Designing a minibinder for a basic surface on ribonuclease P protein

A surface crowded with arginine and lysine poses an awkward chemical problem. Its charged groups are flexible and well solvated, so a binder must repay the cost of ordering them and displacing their water, while also fitting the nonpolar patches between them. The target here, the protein component of ribonuclease P from Paracoccaceae, presented such a surface.

The target sequence was: MSRIDKKHSQACLGTIKKRSDFLKAARGRRFAAPTLLLQARHRGDGESQEEIRLGLTCSRKIGGAVVRNRAKRRLRAAAFEILPLQGRIGWDYVLVGRAQATVEQPFPNLIRDLESALARIHGNAAGG

The starting binder, 64 residues long, was: PKDNSPEFKAAMDRFFDKYGNSSSVSALEFFRAAGALGDSLSDKQLGYVYKNYMDADWDPKDDQ

Co-folded model of the target and the binder:
């Protein structure tokens, strides 16, 4: 294993901090997979275009705080593995946890679902 | 603004009772319901949903 282009890995993954940016992502492109829902949006002209940003959320109905925190930790882990390689600079991604599946399914399923969601949001888009 | 009517709140309760805690809902059905909901809400309604039904990881200082 070798480090591939350290600037790409280091510069690419930030955190969505503002409530309003979560709401903007919720209105963007969407793809639902068995273990997660992916929301994505390209940031506008007045916003930084220098990083990929990650947000995490879930319904309060999926369980208590322990369950919700576990779901978010698992989603964060999947995002940190996949988004630096398959996300796009200048985009916000919000991963939404699902009841039971996000917490209970094997971690490789979260990885596969995130890869599939990204491919659907980006890989099939015709020029435009 | 008056986007938080009792009818709206009851509709959101039904939505999250059906989709927010059920693993039996298919991915396609969930995708359609979540997308339609997001597209149909005003910004204030969506903010209300996030505040009252979601556990999002935004910075608490920015939850003004």
């Amino acid at each position: 294993m070798s480090r591939i282009d350290k600037k790409h890995s280091q510069a690419c993954l930030g955190t969505i901090k503002k409530r309003s940016d979560f709401l903007k992502a919720a209105r963007g492109r969407r793809f639902a997979a068995p273990t997660l829902l992916l929301q994505a949006r390209h940031r506008g002209d007045g916003e930084s275009q220098e990083e990929i940003r990650l947000g995490l959320t879930c319904s309060r109905k999926i369980g208590g705080a322990v369950v919700r925190n576990r779901a978010k930790r698992r989603l964060r882990a999947a995002a940190f593995e996949i988004l630096p390689l398959q996300g796009r600079i200048g985009w916000d991604y919000v991963l939404v946890g699902r009841a039971q599946a996000t917490v209970e399914q094997p971690f490789p399923n979260l990885i596969r679902d995130l890869e599939s969601a990204l491919a659907r949001i980006h890989g099939n888009a015709a020029g435009g | 603004p008056k986007d938080n009517s009792p009818e709206f709140k009851a509709a959101m309760d039904r939505f999250f009772d059906k989709y927010g805690n059920s693993s039996s809902v298919s991915a396609l059905e969930f995708f359609r319901a979540a997308g339609a909901l997001g597209d149909s809400l005003s910004d204030k309604q969506l903010g209300y949903v996030y505040k009252n039904y979601m556990d999002a990881d935004w910075d608490p200082k920015d939850d003004q």

Every structure and binding outcome described here was predicted by computation, and none was measured. Each mutant was compared with the incumbent, the best design up to that point, and its mutations were carried forward only if it ranked higher. Mutations always refer to the binder.

The predicted effect of M54→L + D57→V on binding, judged against the starting design, was a large reduction. M54, in the binder's short strand, had rested against target C58 and S59. Just beyond the strand, D57 had paired its backbone with target L56 and formed salt bridges to target K72 and R76. The mutant could not be placed reliably on the target. Valine cannot form salt bridges, which offered a plausible cause, although the branched leucine might also have fitted poorly.

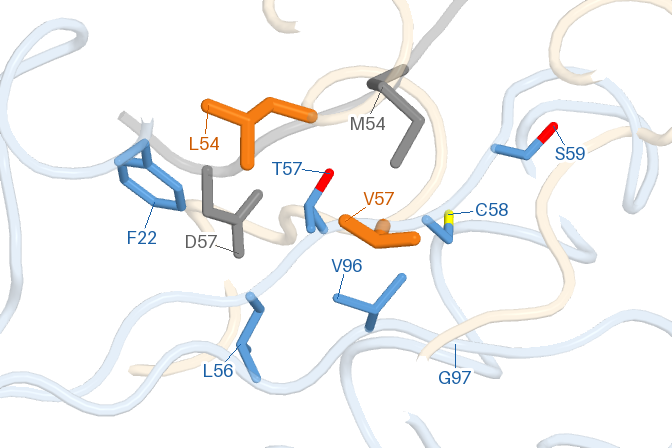
M54→L + D57→V, laid onto the earlier design's pose, with old side chains in gray, new ones in orange, and target residues including L56, C58 and S59 in blue. The close-ups each come from a single predicted structure, whose polar contacts are dashed; the text counts only contacts that most of the models share.

Predicted affinity after D17→N + D62→S was essentially unchanged. In the first helix, N17 replaced a salt bridge to target K61 with a hydrogen bond. In the tail, D62 had leaned on target K18, whereas S62 hydrogen-bonded to the backbone of target K17. Nearby, binder D63 exchanged its salt bridge to target R19 for packing and a bond to that residue's backbone. These polar trades apparently balanced out.

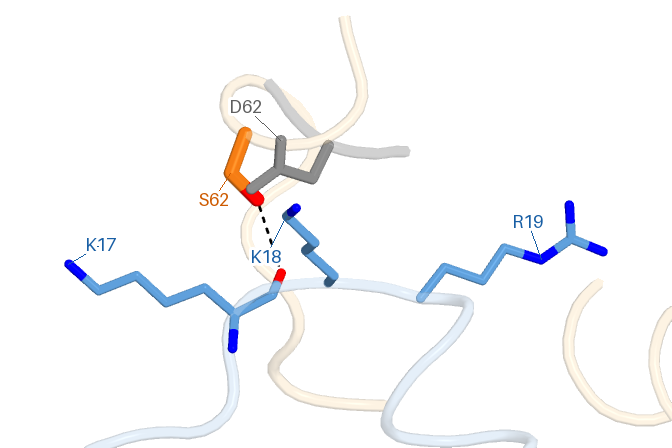
D62→S beside target K17, K18 and R19.

Modelled binding after S26→D was about the same. This loop serine had only grazed target R98, and the aspartate found no lasting partner. Extra negative charge seemed to offer little when it was not paired with a particular basic group.

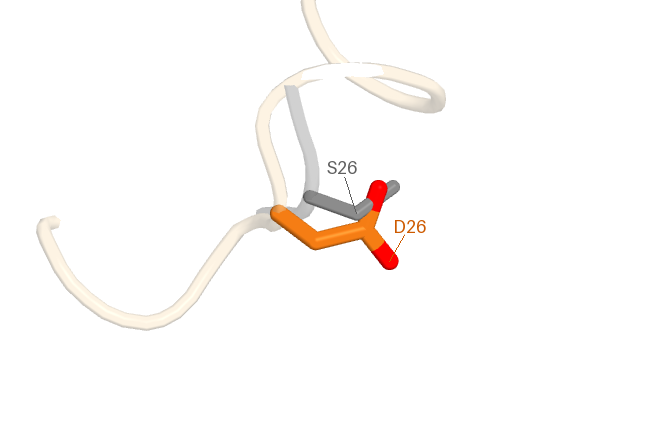
S26→D, with no target residue near enough to be drawn.

The computed effect of D43→N was an improvement. In the third helix, D43 had formed a salt bridge with target R27, while the similarly sized but neutral asparagine only brushed target L23 and R27. Farther away, the backbones of binder D55 and A56 gained hydrogen bonds to target T57. The local contacts did not explain the gain, though the strand may have settled better. This mutant became the incumbent.

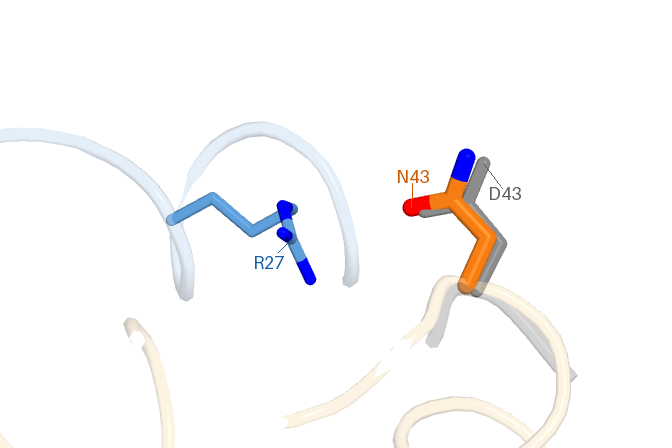
D43→N beside target R27.

Predicted affinity after L46→V + K51→R was sharply reduced. Both positions lay in the third helix, where L46 had nestled against target L23 and R27 and K51 had scarcely reached target R60. No dependable pose emerged, so there were no new contacts to inspect. Valine is shorter than leucine and less suited to helices, making lost packing a reasonable suspicion, but the arginine could not be excluded.

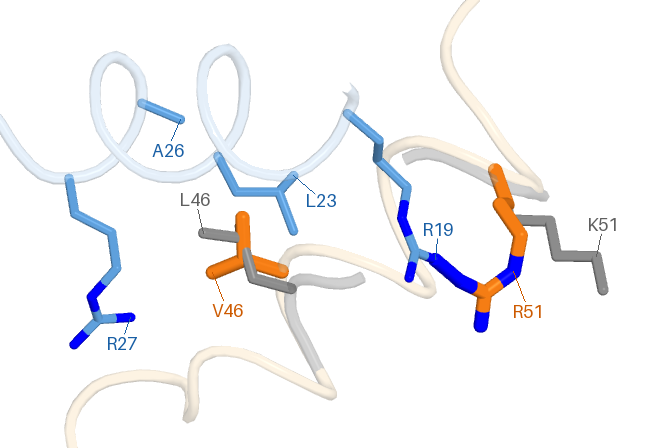
L46→V + K51→R with target R19, L23, A26 and R27.

Binding after A27→E + G38→I, both in the second helix, was predicted to be stronger. E27 kept the alanine's contact with target A33 and extended to P34. G38 had hardly met target R27, whereas I38 lay against target A26 and R27 and bonded to the latter through its backbone. Binder Y50 and W58 also gained packing on target F22 and K18, respectively. Replacing glycine plausibly filled empty space, but neither mutation was tested alone. Both were carried forward.

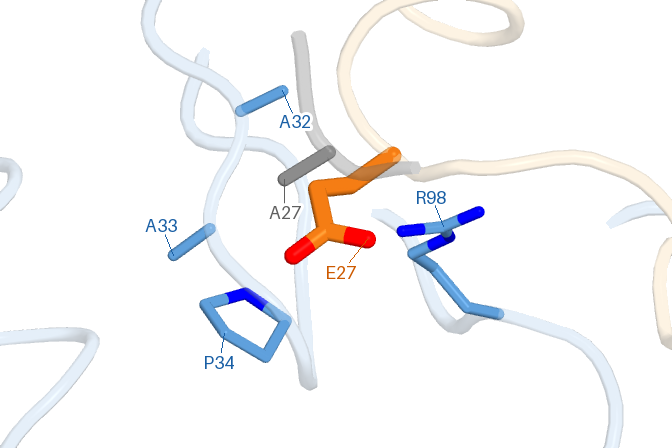
A27→E near target A32, A33, P34 and R98.

Against this incumbent, the predicted effect of A34→L + N43→D was neutral. In the second helix, A34 had lacked a steady contact, and leucine just reached target L37 and V96. At position 43, a hydrogen bond that asparagine now made to target R27 reverted to a salt bridge. Since aspartate had ranked below asparagine earlier, a benefit from leucine might have offset a cost there. Neither mutation was retained from this mutant.

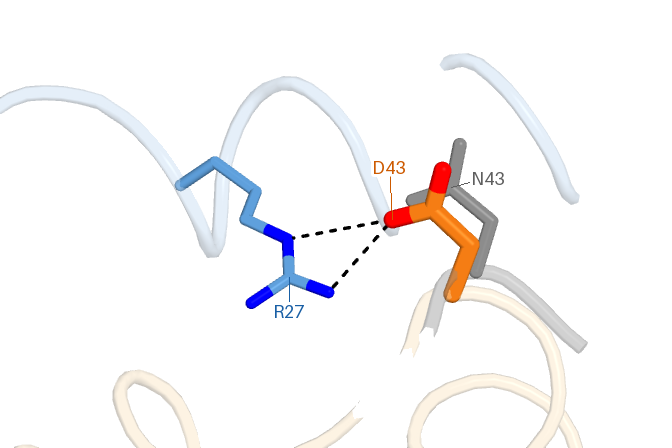
N43→D beside target R27.

Computed affinity after N21→D + K51→I improved. Loop position 21 remained at the fringe of target K61 and A99. K51 had made only glancing contact with target R19 and R60, whereas I51 packed against the former and made a backbone hydrogen bond to the latter. An arginine's hydrocarbon stem can support a nonpolar neighbour, and removing lysine may also have eased repulsion. Both mutations made the binder more negative, however, and their shares could not be separated. The pair entered the incumbent.

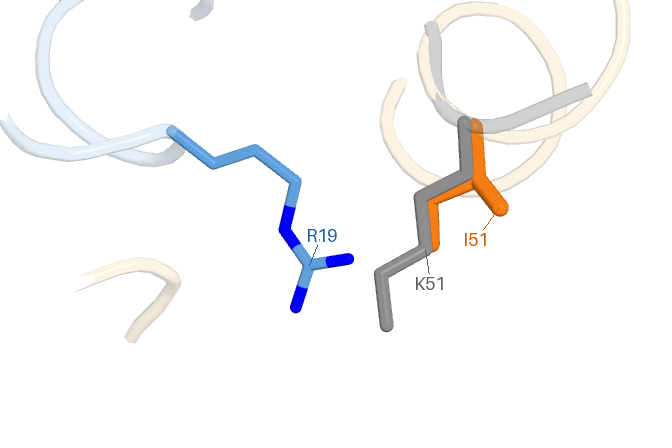
K51→I beside target R19.

Modelled binding after D55→E was weaker. This strand aspartate had paired its backbone with target C58 and formed salt bridges to target R68 and K72. Glutamate preserved those interactions, but its backbone bonded to target T57 in place of K72. In the tail, binder D59 lost its packing on target K17, and binder D63 its salt bridge to target R19. With charge held constant, the extra methylene probably shifted the strand and the tail beyond it.

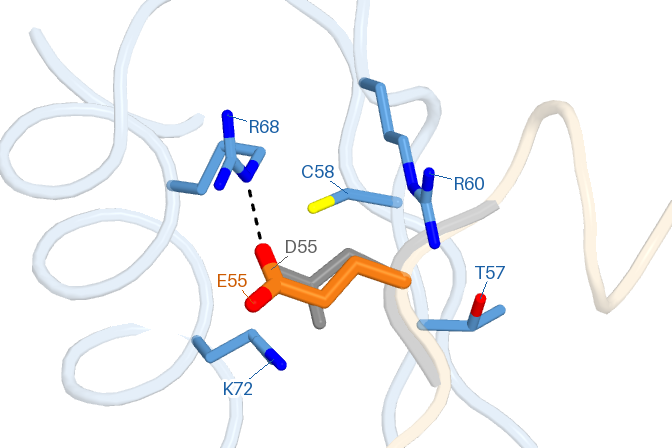
D55→E among target T57, C58, R60, R68 and K72.

The predicted effect of S42→L + Y53→W was a large loss of binding. S42, in the loop before the third helix, had bonded through its backbone to target R27, and Y53, at that helix's end, had paired with the backbone of target R60. The mutant yielded no trustworthy arrangement of the two chains. Larger side chains can disturb even backbone contacts by altering the local fold, but the responsible mutation remained unknown.

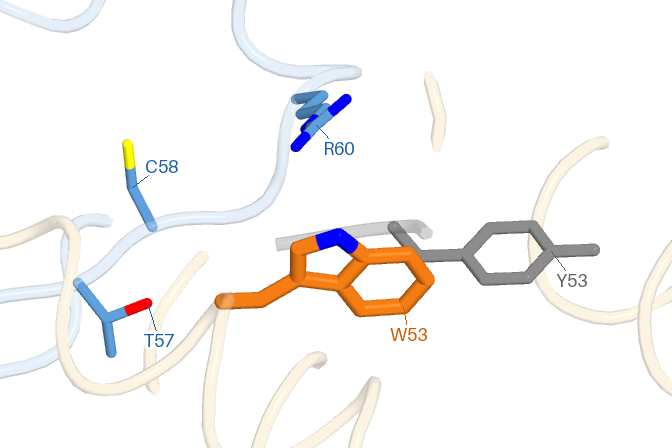
Y53→W, laid onto the earlier design's pose, near target T57, C58 and R60.

Expected affinity after E27→A + A34→L improved. E27 had lain against target A33 and P34, while the restored alanine sat against target R98. L34 again reached lightly toward target L37 and V96, where alanine had made no steady contact. The backbones of binder Y19 and D21 gained hydrogen bonds to target R98, and binder S22 bonded to target Q100, although some packing was lost elsewhere. This suggested a small reseating of the binder, and both mutations were kept.

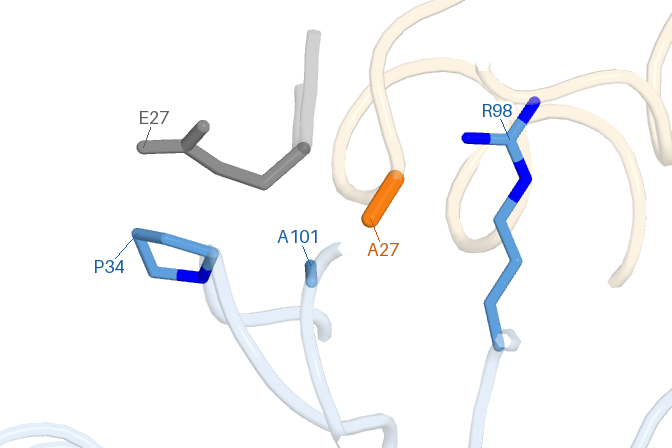
E27→A, with the old binder laid onto the new pose, near target P34, R98 and A101.

Binding after F30→D + N43→Y was predicted to be weaker. F30, in the second helix, had contacted target S59 and R98; aspartate kept only the arginine, adding a salt bridge. Y43 exchanged a hydrogen bond to target R27 for packing on target L23. Meanwhile, the backbones of binder Y19 and I38 lost their bonds to target R98 and R27, respectively. The new contacts apparently failed to repay these losses, and either mutation could have been responsible.

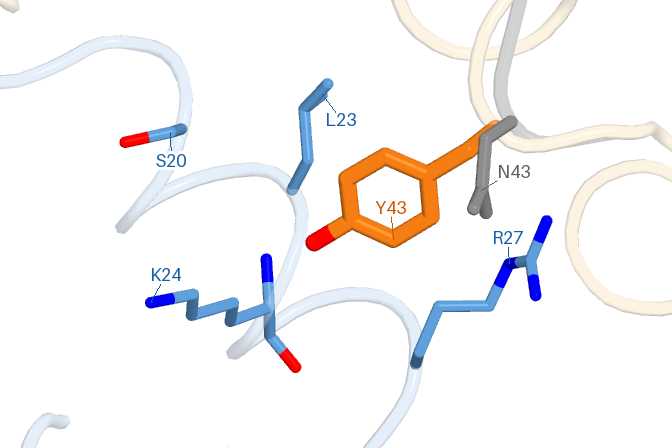
N43→Y near target S20, L23, K24 and R27.

The computed effect of D55→L + W58→E was a reduction in binding. L55 maintained the strand's pairing with target C58 but gave up the salt bridges to target R68 and K72. In the following loop, W58 had spread across target K18, R19 and F22, whereas glutamate merely skimmed target T15. The mutant thus lost both paired charge and a broad aromatic contact, and each probably mattered, though their costs were not separated.

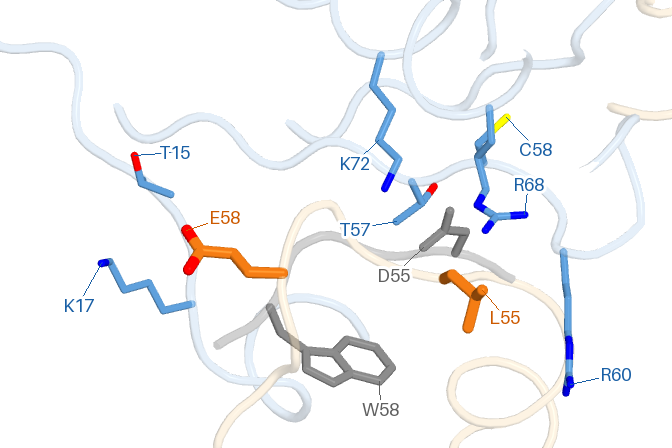
D55→L + W58→E with target residues including T15, C58, R60, R68 and K72.

Predicted affinity after V25→L + I51→M was little changed. Loop residue 25 still bonded to target R98 through its backbone, and methionine rested on target R19 as isoleucine had. Nearby, binder D21 moved from target R98 to I62 and G63, and binder S22 let go of target Q100. Both substitutions preserved nonpolar character, which may explain why they were tolerated. The incumbent stayed.

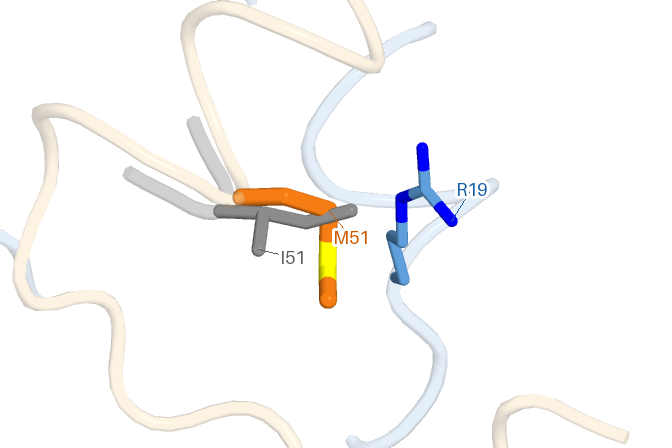
I51→M beside target R19.

Modelled binding after D59→Y + D63→W was about the same. In the tail, Y59 retained the aspartate's backbone pairing and packing with target K17, neither of which required a carboxylate. W63 lost the salt bridge and packing with target R19 and found no stable replacement. That salt bridge, near the presumably mobile chain end, seemed to contribute little.

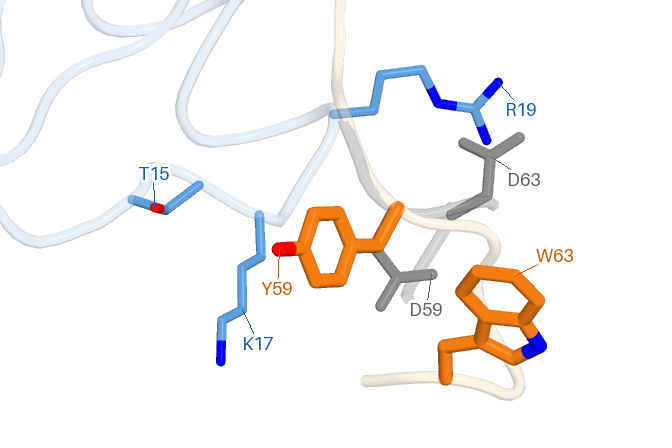
D59→Y + D63→W near target T15, K17 and R19.

The predicted effect of F30→S + L34→F was neutral. S30 lost the phenylalanine's contact with target S59 but stayed against target R98 and hydrogen-bonded to it. One helical turn away, F34 packed against target L37, which leucine had only brushed, and binder F16 took up contact with target S59. Added bulk at one position may have compensated for its removal at the other. Neither mutation was adopted.

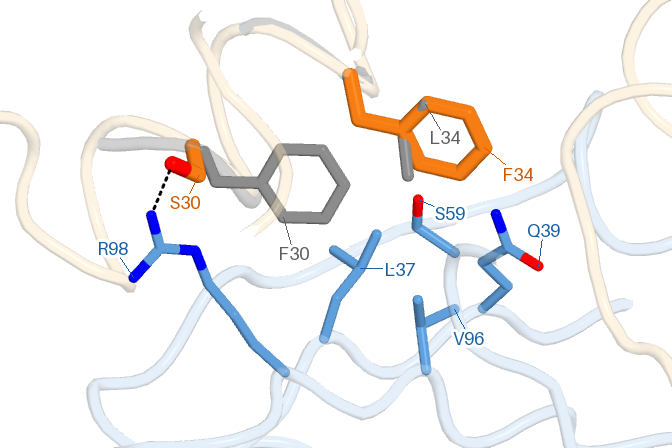
F30→S + L34→F with target L37, Q39, S59, V96 and R98.

The best design overall therefore carried N21→D + A34→L + G38→I + D43→N + K51→I, with position 27 back at alanine. It ranked far above the start in predicted binding, and its interface was modelled with confidence.

Its sequence was: PKDNSPEFKAAMDRFFDKYGDSSSVSALEFFRALGALIDSLSNKQLGYVYINYMDADWDPKDDQ

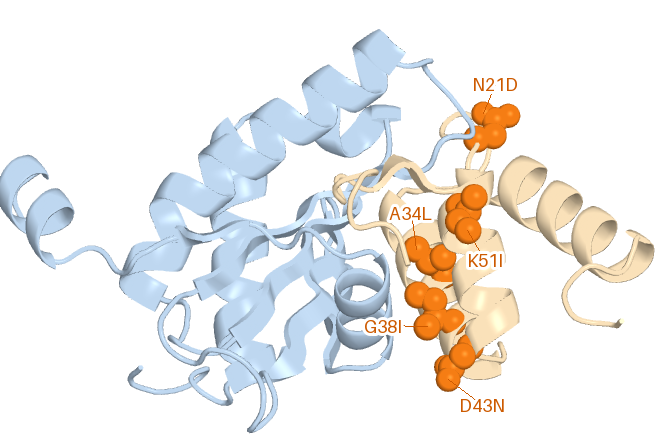
The whole final complex, with the target in pale blue, the binder in pale orange, and side chains that differ from the start as orange spheres.

Taken together, the predictions favored a binder that laid residues 53 to 57 along the target's backbone from L56 to R60 and presented short acidic side chains to target R68, K72 and R76. The evidence was clearest for binder D55, where even glutamate ranked lower. Support for keeping binder M54 and D57, like that for the broad aromatic W58 over target K18, R19 and F22, came from contacts and paired mutations.

Along the helices, the predictions favored nonpolar side chains: binder I38, L46 and Y50 on the target helix bearing L23, A26 and R27; isoleucine or methionine at 51 against target R19; and a sizeable residue at 34 facing target L37. Binder F31 lay extensively against the target's sheet, though it was never varied. At 43, neutral asparagine was preferred to aspartate, while the binder's backbone at 19, 21 and 25 engaged target R98. Tail positions 59, 62 and 63 tolerated the substitutions tried.

The predictions argued against lengthening binder D55, and against the pairs that stripped charge from 55 or 57, shortened L46, enlarged S42 and Y53, or combined D30 with Y43. Even on this basic surface, they favored acids of the proper reach at particular positions, supported by nonpolar packing, over negative charge added wherever it would fit.